# Shaping a minibinder against a DUF5648 protein

We begin with a helical minibinder of 68 residues, sitting mostly against the loops of a DUF5648 domain-containing protein from Lyophyllaceae. All structures and binding outcomes here are computed predictions, not measurements.

Our target is: MKFSQILTASLFAASTVLALPQGENVQRDVEARATCPEQRRAVPWYRAYNPQAVDHFYTTDQAEFNNAVSNLGYNDEGIAALIFNQPQRGTVAFYRDFNSQRIDHFYTTDLQESNNAIQNDGYTSEGITGWIYPDSSCRGTVPLYRLFNPTGFDHFYTTNANERNSAVQDGYNDEGIAGYVIPFRVQ

Our starting binder is: MTEKDEVALMKALFRLLMENGFTAEETPEGIKIGLEMVEAEGGVKSDAEAEEAAKKFVELAKREAAQQ

Here is the predicted structure of the unmutated complex.
């Protein structure tokens, strides 16, 4: 056992909101592409899992992700979805909250749900992980399923229906759709 | 102990080991030993018992590390 390093920060950096110009594509596609032209600005939302902490962790921030994988015991599980790292037309904030005692990252677009978790369930705000669609109106988006394992005290998010079904068999309860995201083809 | 209690204990062990200067690479072995010790002592039945058992184990681990 070595002793030179103290885990210095349980703080995950809050997502940085940068005001970037919105280039709305006036588009020429007859239907769905015209209604949601900003999807090409979406960036990877990475997923990692720590089997010792029993925690799924998601971020668009590559430095934060690399630190979790290199130093905090998380295994890289690839890209869960494409989401926006800045506000886009038709999207809403996707909040990240962390319970340091139970070691759980919780994500929701519902500010009241986030506030309740912070006030009553031991979570601390970690800001906004990104922006996602609140409903299915944008063509080319898919549901992001949310699941919770009360035995493991772990929230898990996936667009992959097979992965969702496997998680249910492993003791995760299906909590419905957290929002709509742009699929990454390895889903 | 139950699976839920075991996971609570694993999480407490991981958190406290990391908070006390052990590296993430050291935690699988520490957790394995901590689980074995707590099972031998009769296990835990609540989050509070898991927290106390994990604190006891991590103090022992710190003493062992200091002697090396």
């Amino acid at each position: 056992m070595k002793f030179s390093q103290i885990l210095t920060a349980s703080l995950f950096a809050a997502s940085t909101v940068l005001a970037l110009p919105q280039g709305e594509n006036v588009q020429r596609d007859v239907e769905a592409r015209a209604t949601c032209p900003e999807q090409r600005r979406a960036v990877p939302w990475y997923r990692a899992y720590n089997p010792q902490a029993v925690d799924h962790f998601y971020t668009t921030d590559q430095a934060e992700f690399n630190n979790a994988v290199s130093n905090l015991g998380y295994n890289d599980e690839g890209i869960a979805a494409l989401i926006f790292n800045q506000p886009q037309r038709g999207t809403v904030a996707f909040y990240r909250d962390f319970n340091s005692q139970r070691i759980d990252h919780f994500y929701t677009t519902d500010l009241q749900e986030s506030n309740n978790a912070i006030q009553n369930d031991g979570y601390t705000s970690e800001g906004i992980t990104g922006w996602i669609y609140p409903d299915s109106s944008c063509r080319g988006t898919v549901p992001l399923y949310r699941l919770f394992n009360p035995t493991g005290f772990d929230h898990f998010y996936t667009t992959n229906a097979n992965e969702r079904n496997s998680a249910v068999q492993d003791g995760y309860n299906d909590e419905g759709i957290a929002g709509y995201v742009i699929p990454f083809r390895v889903q | 102990m139950t699976e839920k209690d075991e996971v609570a204990l694993m999480k407490a062990l991981f958190r406290l080991l990391m908070e006390n200067g052990f590296t993430a690479e050291e935690t699988p072995e520490g957790i394995k030993i901590g689980l074995e010790m707590v099972e031998a002592e009769g296990g835990v039945k609540s989050d509070a018992e898991a927290e106390e058992a994990a604190k006891k184990f991590v103090e022992l681990a710190k003493r062992e590390a200091a002697q090396q």

Helix 1 makes most of the contact. Its Lys11 hydrogen-bonds to the target backbone at Ala53, Val54, Arg102, Ile103, Gly152 and Phe153, while its Phe14 lies against target Asn50, Gln52 and Ala53. Helix 2 meets target Gln52 and Leu72, and helix 3 reaches target Gln101 and Arg102. We compare each trial with the best design so far, the parent.

## Trial 1

With p.Arg15Glu, p.Met18Leu and p.Phe22Tyr, predicted binding appears greatly diminished. In helix 1, Arg15 rests on target Gln101 and Met18 on target Leu72, while the binder's loop residue Phe22 has no steady partner. The variant cannot be placed reliably, and we cannot separate the charge reversal from the changes in shape.

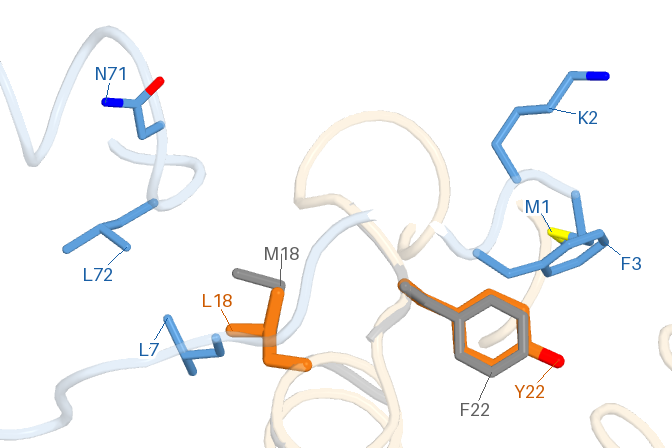
Here p.Phe22Tyr and p.Met18Leu are overlaid on the parent's pose, old side chains gray and new ones orange, with target residues including Phe3 and Leu72 in blue. Only one of the repeated predictions is pictured each time, with dashes for its possible hydrogen bonds; some don't hold up in repeat predictions, and the text doesn't count them.

## Trial 2

The binder is changed by p.Glu3Asp, with essentially no net effect on predicted binding. The shorter helix 1 side chain keeps its charge but only grazes target Thr151, where glutamate packs, and the pose shifts. The parent stays.

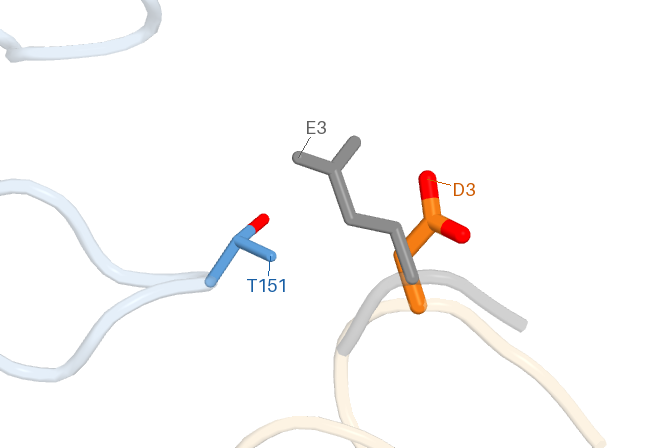
We see p.Glu3Asp beside target Thr151.

## Trial 3

The sequence containing p.Asp47Gln is predicted to bind more tightly. This helix 3 position trades a salt bridge with target Arg102 for a glancing contact. The contacts don't explain the gain, although exposed salt bridges often contribute little because water competes for both charges. We carry Gln47 forward.

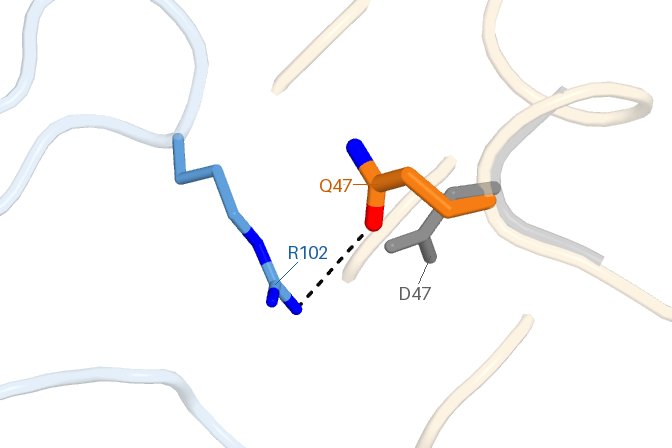
We see p.Asp47Gln beside target Arg102.

## Trial 4

The modelled grip of the p.Val7Ala, p.Ile31Val and p.Gln47Glu variant loosens sharply. In the parent, Val7 of helix 1 meets target Gly152, Ile31 of helix 2 meets target Gln52, and Gln47 brushes target Arg102. Trimming both hydrophobic side chains may leave gaps, but we have no dependable pose to check.

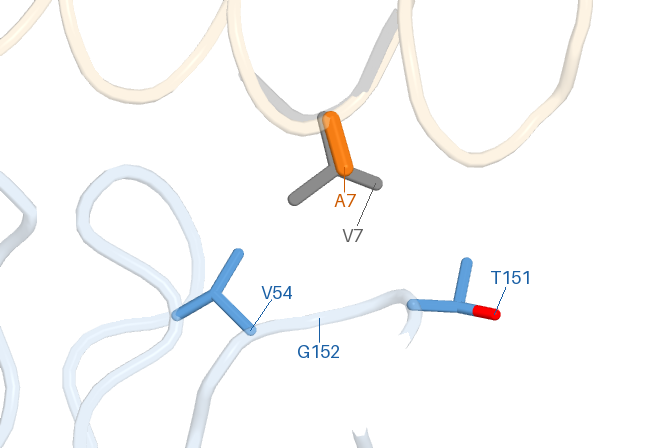
The overlay on the parent shows p.Val7Ala with target Val54, Thr151 and Gly152.

## Trial 5

Together, p.Lys4Tyr, p.Glu19Phe and p.Ala24Leu produce much looser predicted binding than the parent. Binder Lys4 lies against target Thr151, Glu19 skims target Met1, and Ala24 sits on target Leu72. Each replacement is bulkier, so crowding is possible, though the variant's placement is too uncertain to say where.

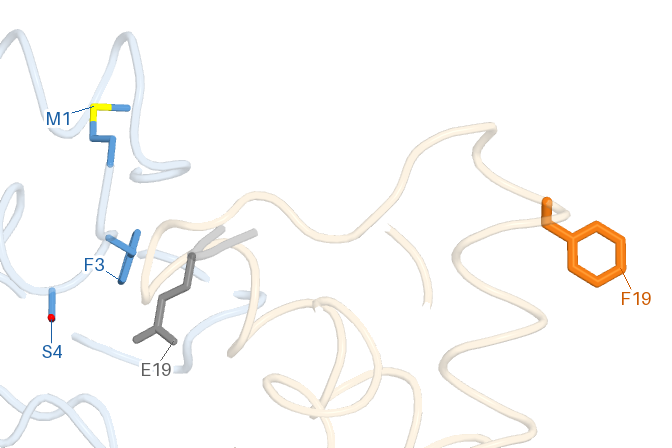
Laid onto the parent's pose, p.Glu19Phe appears with target Met1, Phe3 and Ser4.

## Trial 6

The computed interaction between the target and the p.Phe14Val, p.Arg15Glu and p.Glu19Gln variant suffers badly. In the parent's helix 1, Phe14 contacts target Phe3, Asn50, Gln52 and Ala53, Arg15 hydrogen-bonds to target Gln101, and Glu19 hardly reaches target Met1. No convincing pose emerges, perhaps because valine cannot cover the ring's surface or glutamate cannot stand in for arginine.

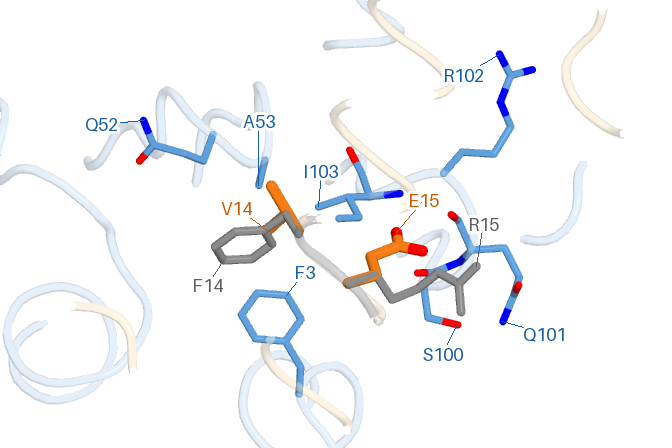
On the parent's pose, we see p.Phe14Val and p.Arg15Glu near target Gln52, Ala53 and Gln101.

## Trial 7

In the presence of p.Phe14Asn, p.Met18Val and p.Pro28Gln, predicted binding appears severely diminished. Binder Phe14 loses its ring, Met18 shortens where it meets target Phe3 and Leu72, and Pro28 in helix 2 turns polar beside target Gln52. Lost nonpolar packing is a plausible cause, but no reliable complex confirms it.

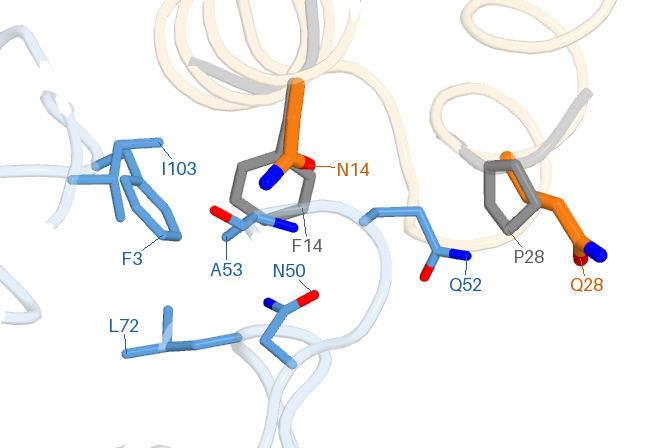
The overlay on the parent shows p.Phe14Asn and p.Pro28Gln near target Asn50, Gln52 and Ala53.

## Trial 8

The binder is changed by p.Glu3His, p.Phe14Met and p.Gln47Asp. What follows is a large predicted impairment, with no settled pose. Binder Glu3 packs against target Thr151 in the parent, and Asp47 undoes our earlier gain. Methionine keeps position 14 hydrophobic but lacks a flat face. Any of these could contribute.

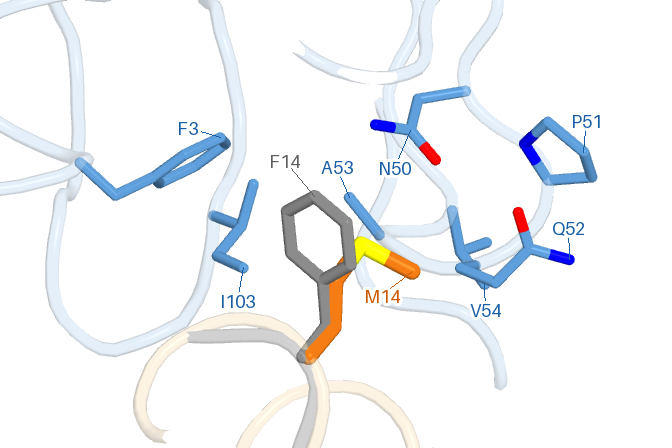
Superimposed on the parent, p.Phe14Met appears near target Asn50, Gln52 and Ala53.

## Trial 9

The sequence containing p.Ala24Arg is predicted to bind far more loosely. Alanine's methyl group on helix 2 nestles against target Leu72, and this substitution alone leaves the binder without a credible placement. We can infer that a long, charged side chain fits poorly at this close, hydrophobic contact.

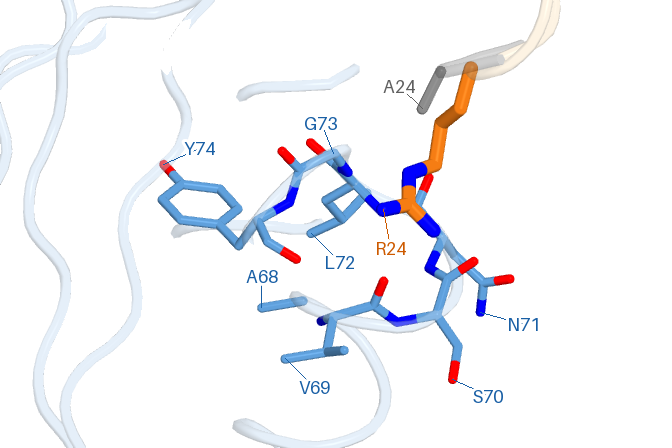
On the parent's pose, we see p.Ala24Arg near target Asn71, Leu72 and Gly73.

## Trial 10

The expected grip of the p.Lys4Asn, p.Phe14Gln and p.Arg15Glu variant loosens greatly. All three alter helix 1 contacts: Lys4 with target Thr151, Phe14 around target Gln52, and Arg15 with target Gln101. Losing the ring or the positive charges may matter, but the uncertain pose cannot tell us which.

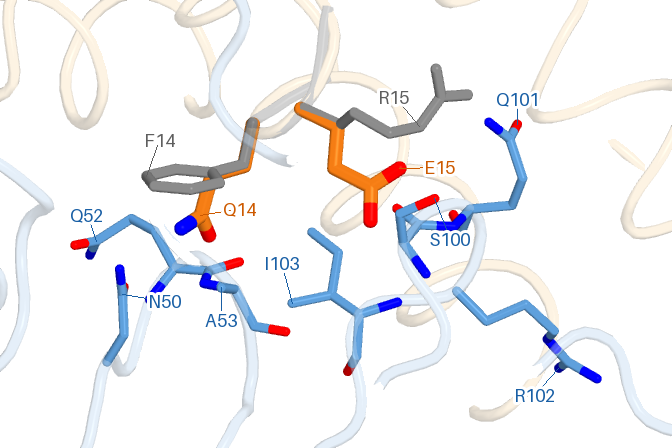
The overlay on the parent shows p.Phe14Gln and p.Arg15Glu near target Gln52, Gln101 and Ile103.

## Trial 11

Compared with the parent, p.Asp5Leu, p.Met10Lys and p.Met37Ala produce tighter predicted binding. In helix 1, Met10 only brushes target Pro51, Gln52 and Val54. Lys10 hydrogen-bonds to the backbone of target Pro51 and lies along Gln52, a natural job for an amine on a long hydrocarbon arm. Binder positions 5 and 37 make no steady target contact before or after. The new bond is an attractive explanation, but this trial doesn't isolate it. All three substitutions go forward.

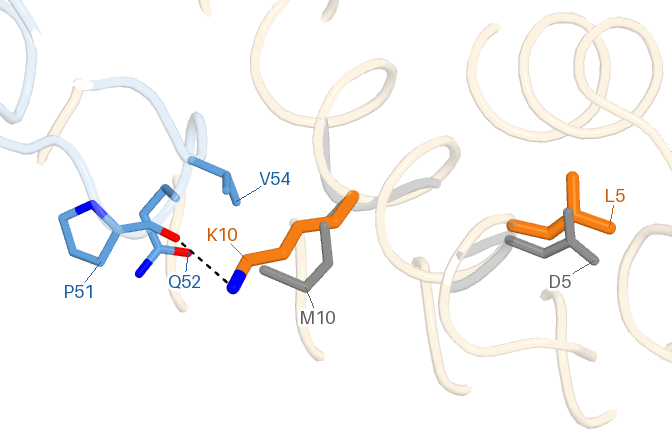
We see p.Met10Lys and p.Asp5Leu with target Pro51, Gln52 and Val54.

## Trial 12

With p.Glu3Asp on this new parent, the predicted interaction suffers. Aspartate again scarcely reaches target Thr151, and binder Arg15 also loses a hydrogen bond to the backbone of target Gln101. Since the same substitution is neutral in trial 2, its cost seems to depend on the surrounding design. We keep Glu3.

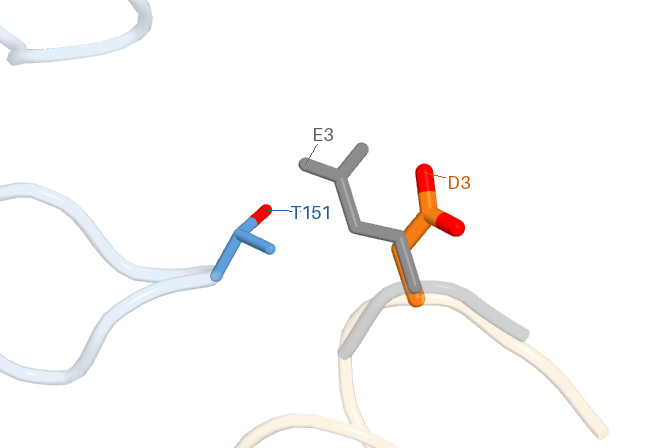
This view shows p.Glu3Asp with target Thr151.

## Trial 13

In the presence of p.Glu6Arg, p.Ala8Val and p.Pro28Lys, predicted binding appears enhanced. On helix 1, position 6 still has no steady partner, while Val8 gains a light touch on target Arg102. On helix 2, Lys28 preserves proline's packing against target Gln52. Elsewhere, binder Phe14 now reaches target Ile103, which may reflect a snugger fit. We cannot credit one substitution, and all three join the parent.

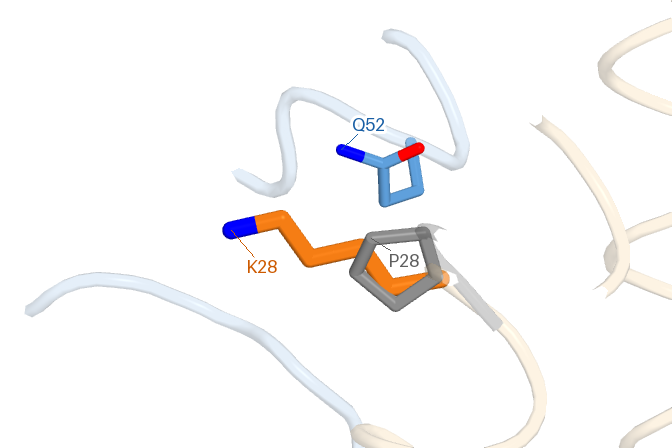
We see p.Pro28Lys beside target Gln52.

## Trial 14

The binder is changed by p.Phe14Leu alone, and severe impairment of predicted binding follows. The parent's ring spans target Asn50, Gln52, Ala53 and Ile103, whereas the leucine variant finds no dependable pose. Hydrophobicity alone therefore seems insufficient, and the ring's breadth and flatness probably matter.

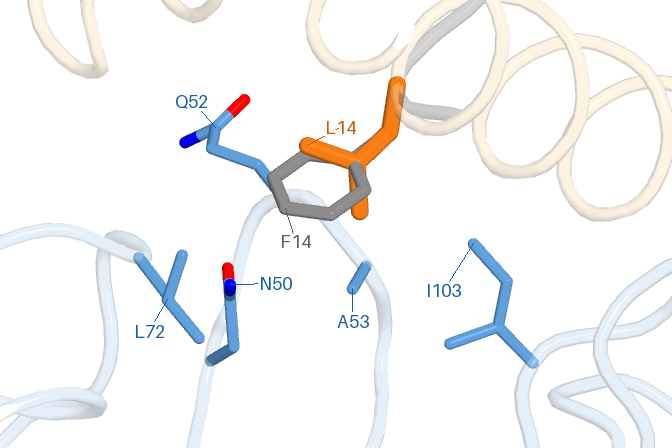
Superimposed on the parent, p.Phe14Leu appears near target Asn50, Gln52 and Ile103.

## Trial 15

The sequence containing p.Lys10Tyr, p.Arg15Leu and p.Gln47Tyr is expected to bind much more loosely. It removes the amine that bonds to target Pro51, shortens the side chain against target Gln101, and adds bulk near target Arg102. Without a trustworthy pose, each remains a suspect.

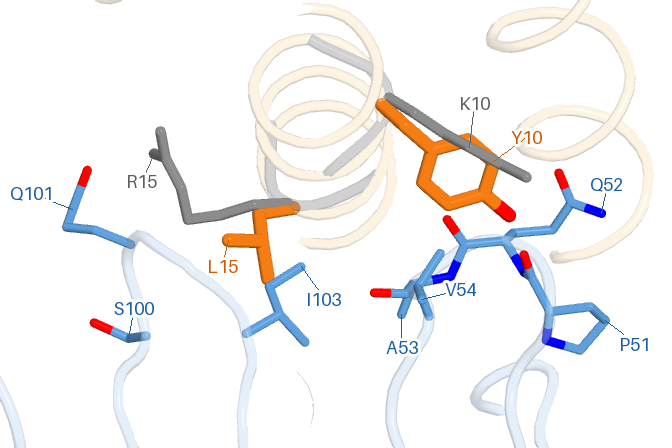
On the parent's pose, we see p.Lys10Tyr and p.Arg15Leu near target Pro51, Gln52 and Gln101.

## Trial 16

The modelled grip of the p.Phe14Lys variant loosens drastically, leaving no clear placement. Lysine offers a thin, flexible chain where the ring covers target Asn50, Gln52, Ala53 and Ile103. As with leucine, lost shape is a likely cause, and partly burying a charge could add to the cost.

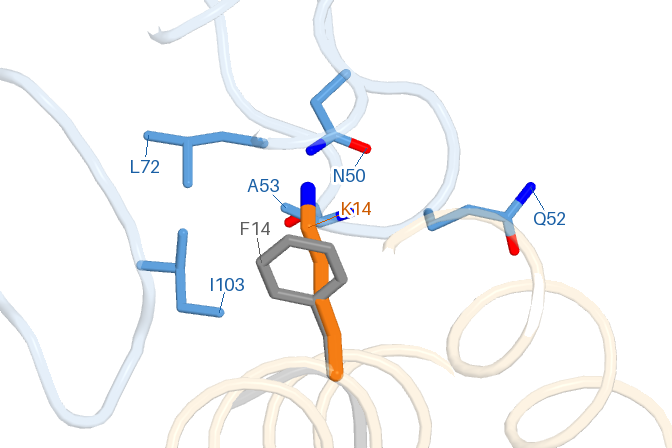
The overlay on the parent shows p.Phe14Lys near target Gln52, Ala53 and Ile103.

## Trial 17

Against the parent, p.Phe14Ile, p.Lys28Met and p.Glu51Thr produce far looser predicted binding, and the variant cannot be positioned reliably. Binder Lys28 rests on target Gln52, while Glu51 in helix 3 only grazes target Gln101. Losing the Phe14 ring could suffice, judging from the single substitutions, but isoleucine is not tested alone.

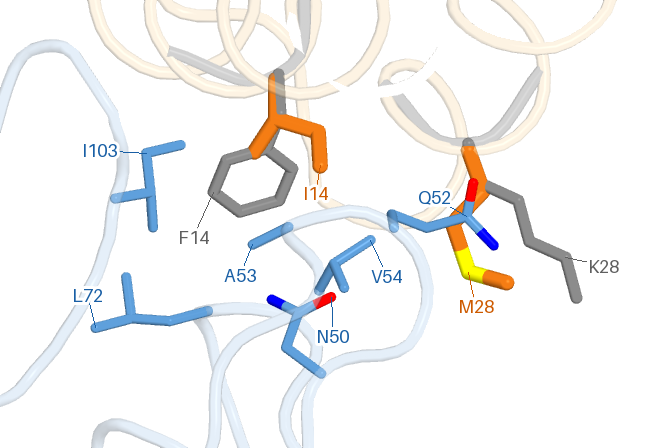
Laid onto the parent's pose, p.Phe14Ile and p.Lys28Met appear near target Asn50, Gln52 and Ile103.

## What this target wants

Our best design comes from trial 13 and is predicted to bind far better than the start. It carries p.Asp5Leu, p.Glu6Arg, p.Ala8Val, p.Met10Lys, p.Pro28Lys, p.Met37Ala and p.Asp47Gln.

Its sequence is: MTEKLRVVLKKALFRLLMENGFTAEETKEGIKIGLEAVEAEGGVKSQAEAEEAAKKFVELAKREAAQQ

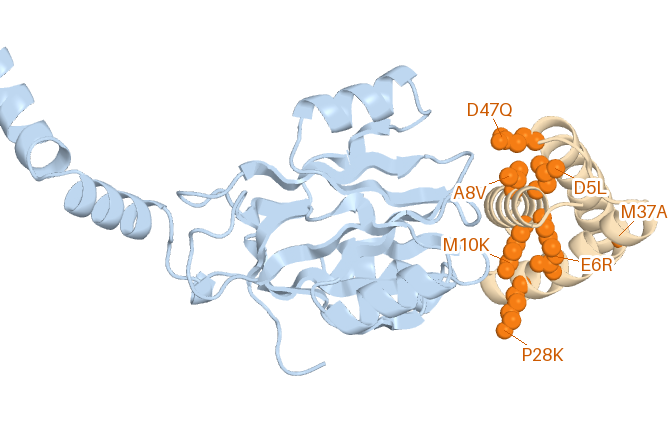
The whole final complex shows the target in pale blue and the binder in pale orange, with side chains that differ from the start as orange spheres.

The predictions favor a helix 1 that presents a flat aromatic ring, Phe14, to target Asn50, Gln52, Ala53 and Ile103. Beside it, Lys10 and Lys11 donate hydrogen bonds to the target backbone, although Lys11 is never substituted, so its case rests on contacts alone. Binder Met18 and a small Ala24 cover target Leu72, while Lys28 and Ile31 pack against target Gln52. Binder Glu3, Lys4 and Val7 meet the target's Thr151–Gly152 loop, and Arg15 lies along target Gln101. At binder position 47, neutral glutamine is favored over aspartate.

Above all, the predictions discourage replacing the Phe14 ring with a nonaromatic side chain, or putting arginine at position 24. Shortening Glu3 brings no predicted benefit and can cost binding. Replacing Arg15 or Met18 also looks risky, though that evidence comes only from combined substitutions.